# Fitting a minibinder to D-ribose pyranase

The target is D-ribose pyranase, a bacterial enzyme that interconverts the ring forms of ribose. The site considered here combines helices, loops and a little strand, with a mix of nonpolar, polar and charged side chains.

Target sequence: MLKNIHPLIGPELLSALARMGHGDTLAVVDNNYPAYAAGVPVVRLDGVDVVTAVDAILTLLPIDDFEPEPVARMGVVGDPDAVPPVAREVGDVVERVEGRQVRVRVVERFDFYAEARRASVVVATGETRAYGCFLLTKGVIRL

Starting minibinder, 63 residues: MRKERVKRLSREELEKLSREELIELYEEVEEEEIELVASGEATNEDISFYYMVPFLYFMYVLN

Predicted complex (target, then binder):
């Protein structure tokens, strides 16, 4: 355990976050997402829902403010305008931590799979709600 | 919701399907997902299946 590091951020996740540069992405996905088939490093946060995982990650990861839509979510198949409760909850956490409006891009399922294969890391959570899958774009550190 | 549910297959059974069988299954599964999500009747088991089949289609058919 380290001082001032959220308890959910273990050594693998800490290392992955530290390797990310400006504009790199991190996927945070629900327990049904095929995380290990994506071909990028996987960090497991078993028993933690996706909202809790995002809240922990954002204690260290800044969200980009150069991109107009620095957060992406998986769209509901057949109804891309639908906003599942899990997506609303994640959006609220991001805006609270960042202290500003952060727009969320809706990404069709196959495009989400493609974009997740380019992520620096996939964080596999225990979220049981459908469409609990997000991409976070790392911003710059401002001191 | 009057249409029969698509037969559920395990990951191992899905991986044994031919390319043509997987294409046909994906089309049936996507249609079912749209209907059950719209009606609010999708179960957790349904959701797990709805992730797995389209992902395998993406990997093995679309590349």
């Amino acid at each position: 355990m380290l001082k001032n590091i959220h308890p959910l951020i273990g050594p693998e996740l800490l290392s992955a976050l530290a390797r990310m540069g400006h504009g790199d992405t991190l996927a945070v996905v629900d327990n049904n997402y095929p995380a290990y088939a994506a071909g990028v490093p996987v960090v497991r946060l078993d028993g933690v829902d996706v909202v809790t995982a995002v809240d922990a990650i954002l204690t260290l990861l800044p969200i980009d403010d150069f991109e107009p839509e620095p957060v992406a979510r998986m769209g509901v198949v057949g109804d891309p305008d639908a906003v599942p409760p899990v997506a609303r909850e994640v959006g609220d956490v991001v805006e609270r931590v960042e202290g500003r409006q952060v727009r969320v891009r809706v990404v069709e399922r196959f495009d989400f799979y493609a974009e997740a294969r380019r992520a620096s890391v996939v964080v596999a959570t225990g979220e049981t709600r459908a469409y609990g899958c997000f991409l976070l774009t790392k911003g710059v550190i401002r001191l | 919701m009057r249409k029969e549910r698509v037969k559920r297959l395990s990951r191992e059974e899905l991986e044994k399907l031919s390319r043509e069988e997987l294409i046909e299954l994906y089309e049936e599964v996507e249609e079912e997902e749209i209907e059950l999500v719209a009606s609010g009747e999708a179960t957790n088991e349904d959701i797990s299946f709805y992730y797995m089949v389209p992902f395998l289609y993406f990997m093995y058919v679309l590349n």

All structures and binding outcomes here are computed predictions, without experimental support. Each mutant is compared with the baseline, the best design so far. Residues belong to the binder unless marked as the target's.

## Helices 2 and 3 of the binder

Does E33Q+Y51F weaken the predicted interaction with the target? Yes, it does. Helix 2 loses a negative charge and helix 3 a hydroxyl. Neither the starting design nor this mutant can be placed reliably on the target, so contacts cannot explain the decline.

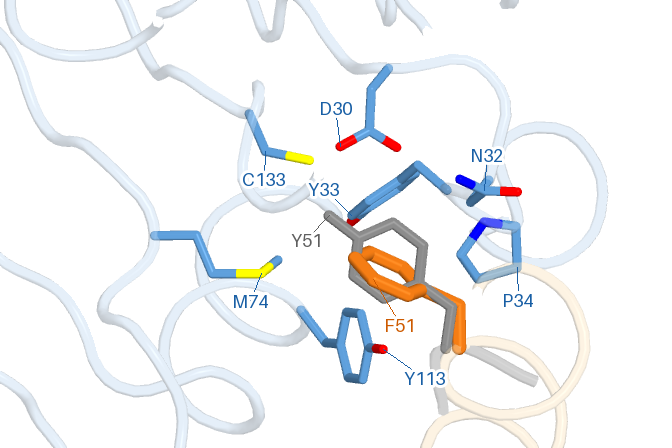
Y51F near target D30, N32 and Y33, with the old side chain gray, the new one orange and target residues blue. In every panel, a dashed line is a polar contact in that particular model; the text counts only contacts that most of the models share.

Is V37W+F58Y expected to bind more strongly or more weakly than the baseline? More strongly, and it becomes the new baseline. The binder now adopts a defined position: W37 on helix 2 rests against target V76, P84 and Y131, while Y58 on helix 3 meets target F110 and Y113. The broad tryptophan ring may cover nonpolar surface that valine cannot reach, but either change could be responsible.

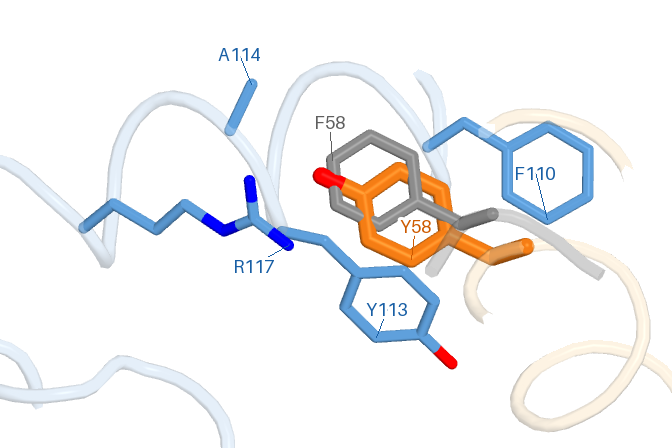
F58Y beside target F110, Y113, A114 and R117.

Is Y51F+Y58R harmful or helpful to the modelled complex? Very harmful. In the baseline, Y51 lies against target D30, N32 and Y33, hydrogen bonding to target D30 and the backbone of target Y131. Phenylalanine lacks the hydroxyl for such bonds, and arginine removes the ring at 58. Either loss might explain why the mutant has no dependable placement.

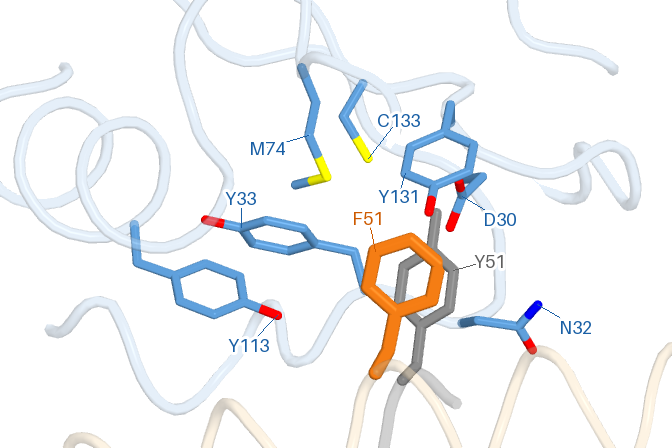
Y51F among target D30, N32, Y33 and Y131.

## Helix 2 beside target V77

If I34F were the only difference from the baseline, would predicted binding remain the same? No, it would decrease. I34 sits against the target loop at V77 and G78, and with phenylalanine the binder's position becomes uncertain. The ring may be too bulky this close to the loop.

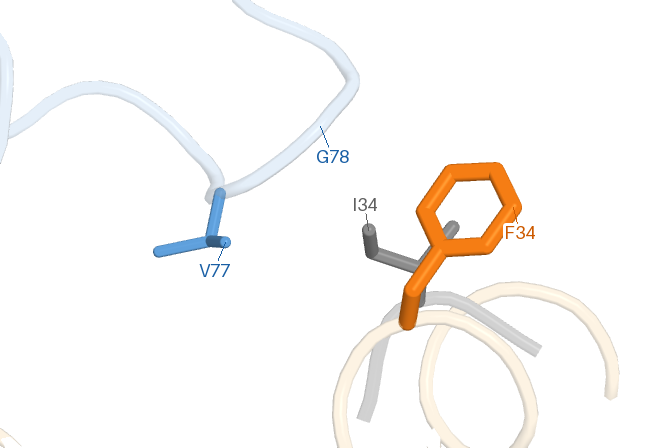
I34F next to target V77 and G78.

What happens to computed affinity when E33R+I34V is introduced? It falls sharply, and no clear binding arrangement survives. E33 ordinarily touches target V77, forms a salt bridge with target R109 and hydrogen bonds to target Y131. Arginine reverses its charge, while valine shortens the neighboring side chain at the loop.

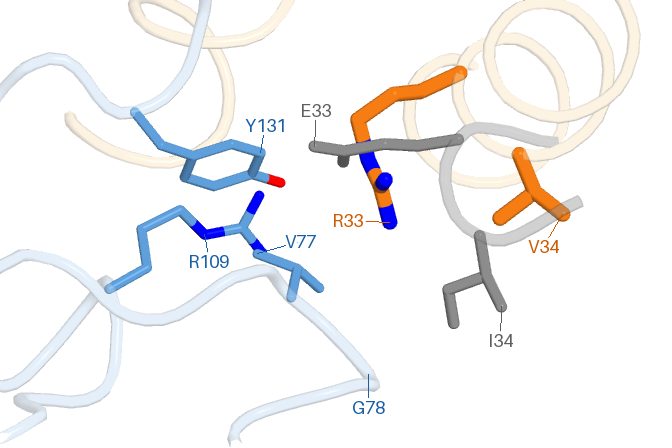
E33R+I34V with target V77, G78, R109 and Y131.

How does E33R alone look for binding? Very poor; predicted binding deteriorates steeply. The binder again loses its defined position, so this change does the damage even without I34V. A long, positive side chain facing target R109 plausibly turns attraction into repulsion.

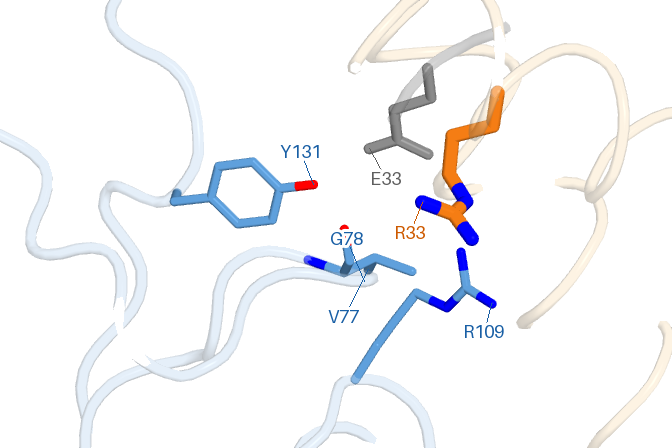
E33R near target V77, R109 and Y131.

## Around target F110 and Y113

Does K3R+F55Y weaken the modelled interaction? No, it is essentially unaffected, and the baseline stays. Position 3, in a loop, makes no lasting target contact with either side chain. On helix 3, Y55 lies against target P34, A37 and Y113, just as F55 does.

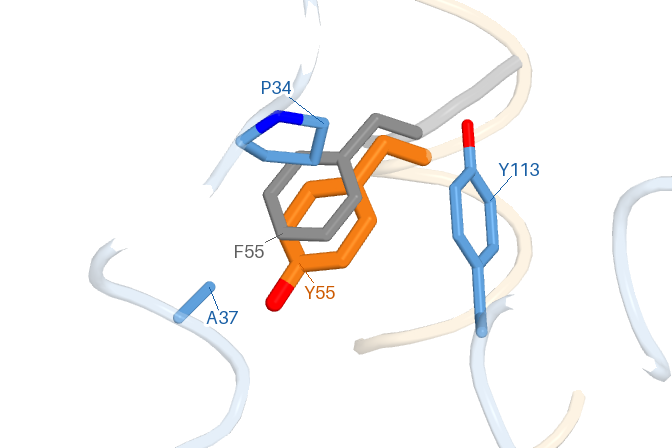
F55Y beside target P34, A37 and Y113.

Is Y50R+Y58T a stronger or weaker binder than the baseline? Much weaker, by prediction, with no reliable fit. Y50 on helix 3 hydrogen bonds to target R109 through its backbone, which arginine could in principle preserve, though it brings like charges close. Threonine is probably too short to replace the ring against target F110 and Y113. The two effects cannot be separated here.

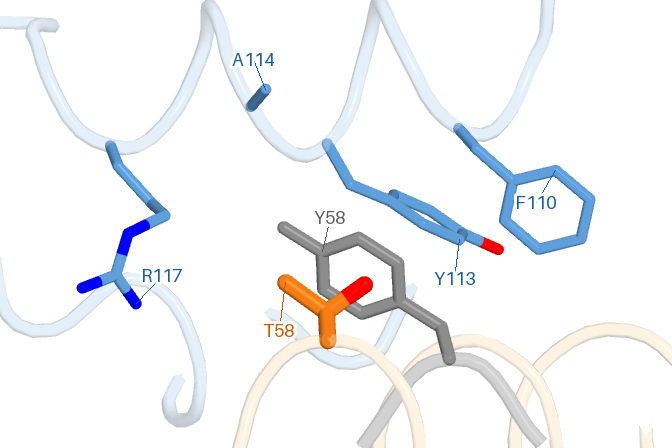
Y58T facing target F110 and Y113.

Is F55Y by itself harmful or helpful? Neither; it is predicted to be roughly neutral and is not kept. The ring retains its contacts with target P34, A37 and Y113, suggesting room for a hydroxyl but no need for one. A hydrogen bond appears between S48 and target N32 without evident benefit.

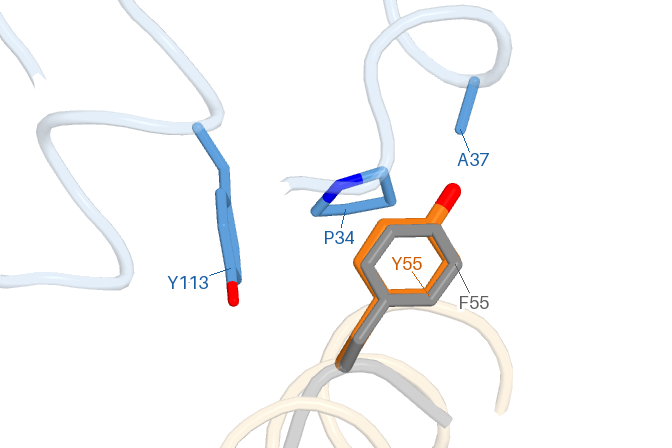
F55Y with target P34, A37 and Y113.

If E33D+Y57E were the only difference, would computed binding remain the same? No, it would decrease greatly, leaving the binder's placement in doubt. Aspartate keeps the charge at 33 but may fall short of target R109 and Y131. On helix 3, glutamate replaces a ring that leans on target F110 with a charge ill suited to nonpolar surface.

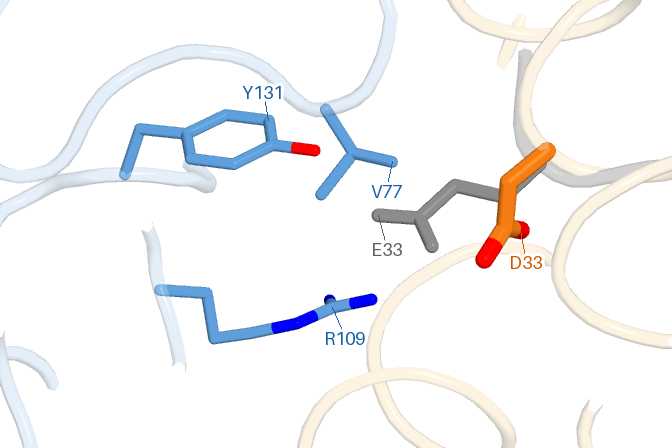
E33D near target V77, R109 and Y131, with the mutant laid onto the baseline's pose.

What happens to expected affinity with P54I+Y58R? It drops a long way, and no trustworthy arrangement emerges. P54 on helix 3 nestles against target R109 and F110, and isoleucine could alter both that fit and the helix's shape. Every mutant that removes the ring at 58 fares badly, which suggests it matters, although each carries a second change.

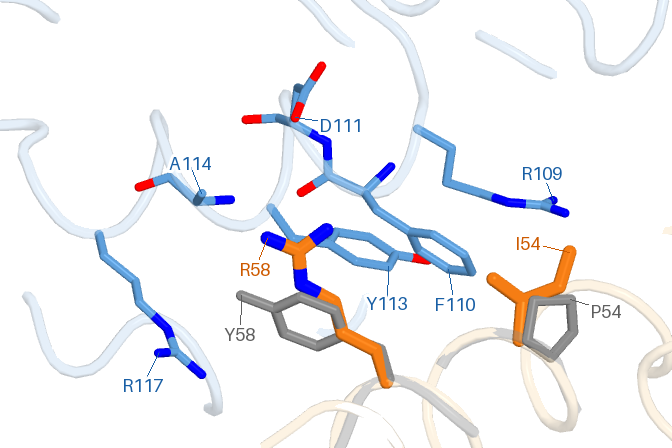
P54I+Y58R near target R109, F110 and Y113, with the mutant laid onto the baseline's pose.

How does L62W look for binding? Unremarkable, with predicted binding about the same, so leucine stays. Both side chains reach target F110 from the end of helix 3. The larger ring finds no additional partner, which may be why its bulk adds nothing.

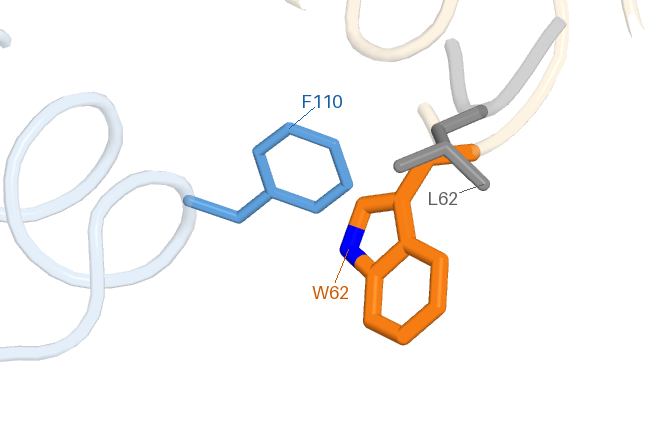
L62W beside target F110.

## Around target N32, R109 and Y131

Does S48N+Y51V weaken the computed interaction? Yes, severely, and the binder no longer settles into a clear position. S48 on helix 3 only grazes target N32, whereas Y51 supplies both packing and hydrogen bonds. Losing that tyrosine seems the likelier cause, though the larger asparagine could also interfere.

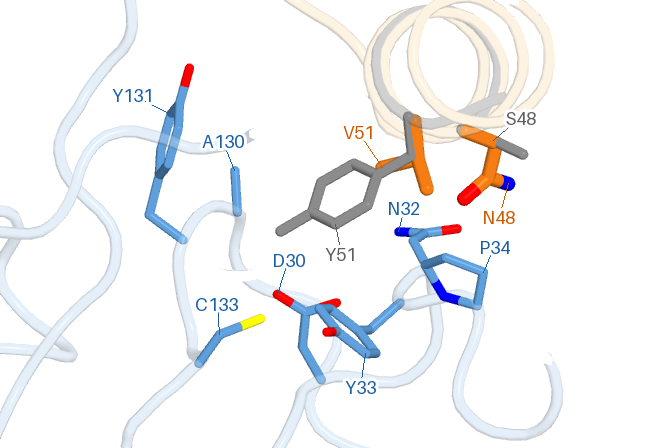
S48N+Y51V near target D30, N32, Y33 and Y131, with the mutant laid onto the baseline's pose.

Is E33H predicted to be a stronger or weaker binder? Neither; it is about on par, and E33 is retained. Histidine keeps the hydrogen bond to target Y131 but gives up the contacts with target V77 and R109. Nearby E30 takes over the salt bridge to target R109, which may compensate. Position 33 therefore need not always be acidic.

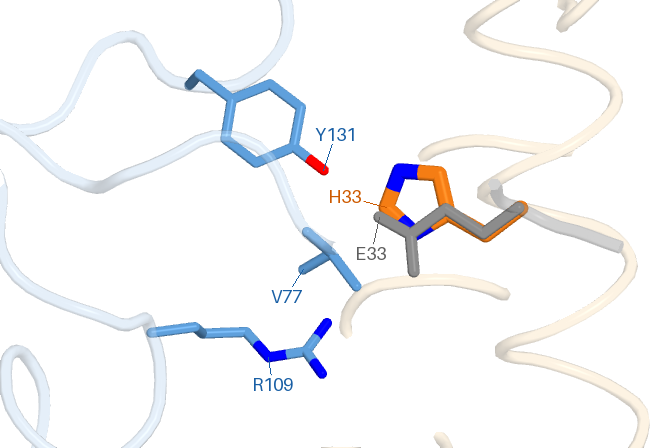
E33H with target V77, R109 and Y131.

Is E30R+Y50Q harmful or helpful to the modelled complex? Very helpful, and both changes join V37W+F58Y in the baseline. R30 on helix 2 touches target V77 as E30 does, and Q50 preserves the backbone hydrogen bond to target R109, while P54 loses contact with that arginine. These contacts do not explain so large a gain, and neither change can be credited alone.

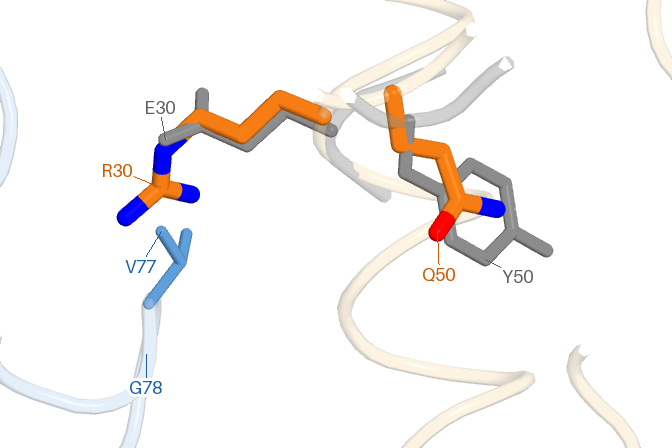
E30R+Y50Q, shown with target V77 and G78.

If S48A were the only difference from this baseline, would predicted binding remain the same? No, it would increase, and the change is carried forward. Alanine, like serine, just brushes target N32. Meanwhile I47 loses its contact with target N32, and Q50 its backbone bond to target R109. The contacts offer no clear reason for the gain; alanine's preference for helices may help.

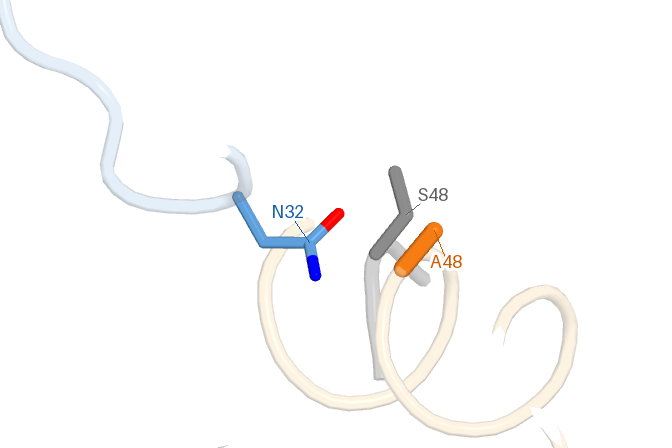
S48A next to target N32.

What happens to computed affinity when I47F is introduced? It falls substantially, so isoleucine stays. Both side chains at this helix 3 position touch target A130, so a lost partner is not the explanation. A rigid ring may simply fit this loop less well than a smaller, branched side chain.

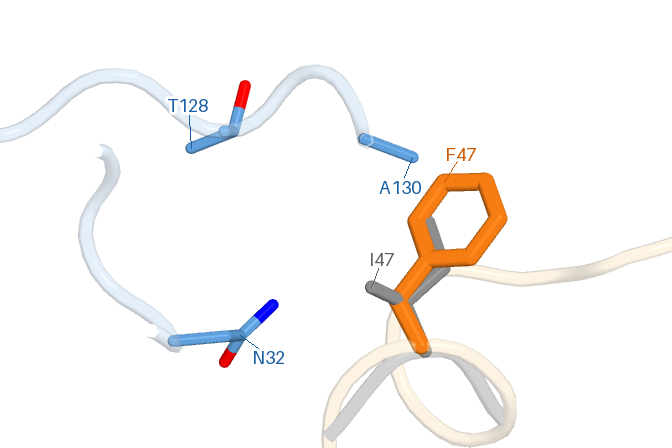
I47F near target N32, T128 and A130.

## The whole interface

The best design carries E30R+V37W+S48A+Y50Q+F58Y. It is predicted to bind far better than the start, with a confidently modelled interface.

Its sequence: MRKERVKRLSREELEKLSREELIELYEEVREEEIELWASGEATNEDIAFQYMVPFLYYMYVLN

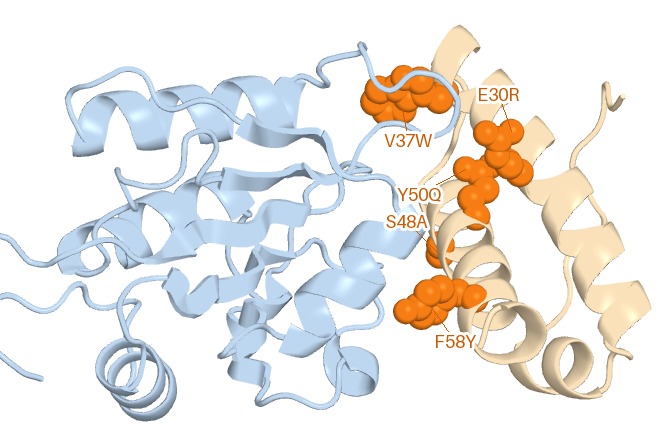
The final complex, with the target pale blue, the binder pale orange and side chains that differ from the start as orange spheres.

What does this target want from a binder? The predictions favor two helices that combine nonpolar packing with a few well-placed polar groups. On helix 2, that means a broad ring at 37 against target V76, P84 and Y131, isoleucine at 34 against target V77 and G78, and glutamate or histidine at 33 to hydrogen bond with target Y131. Histidine is tested only with E30 available to pair with target R109.

On helix 3, they favor Y51 reaching target D30 and Y131, phenylalanine or tyrosine at 55, and Y58 against target F110 and Y113. P54, Y57 and L62, with Y26 from helix 2, also surround target F110. Isoleucine suits 47, alanine suits 48, and R30 with Q50 is favored as a pair. Support for positions 37, 51, 54, 57 and 58 rests on contacts and paired changes only.

The clearest things to avoid are arginine at 33 and phenylalanine at 34 or 47. Less directly, the predictions also argue against replacing Y51 or removing the rings at 57 and 58.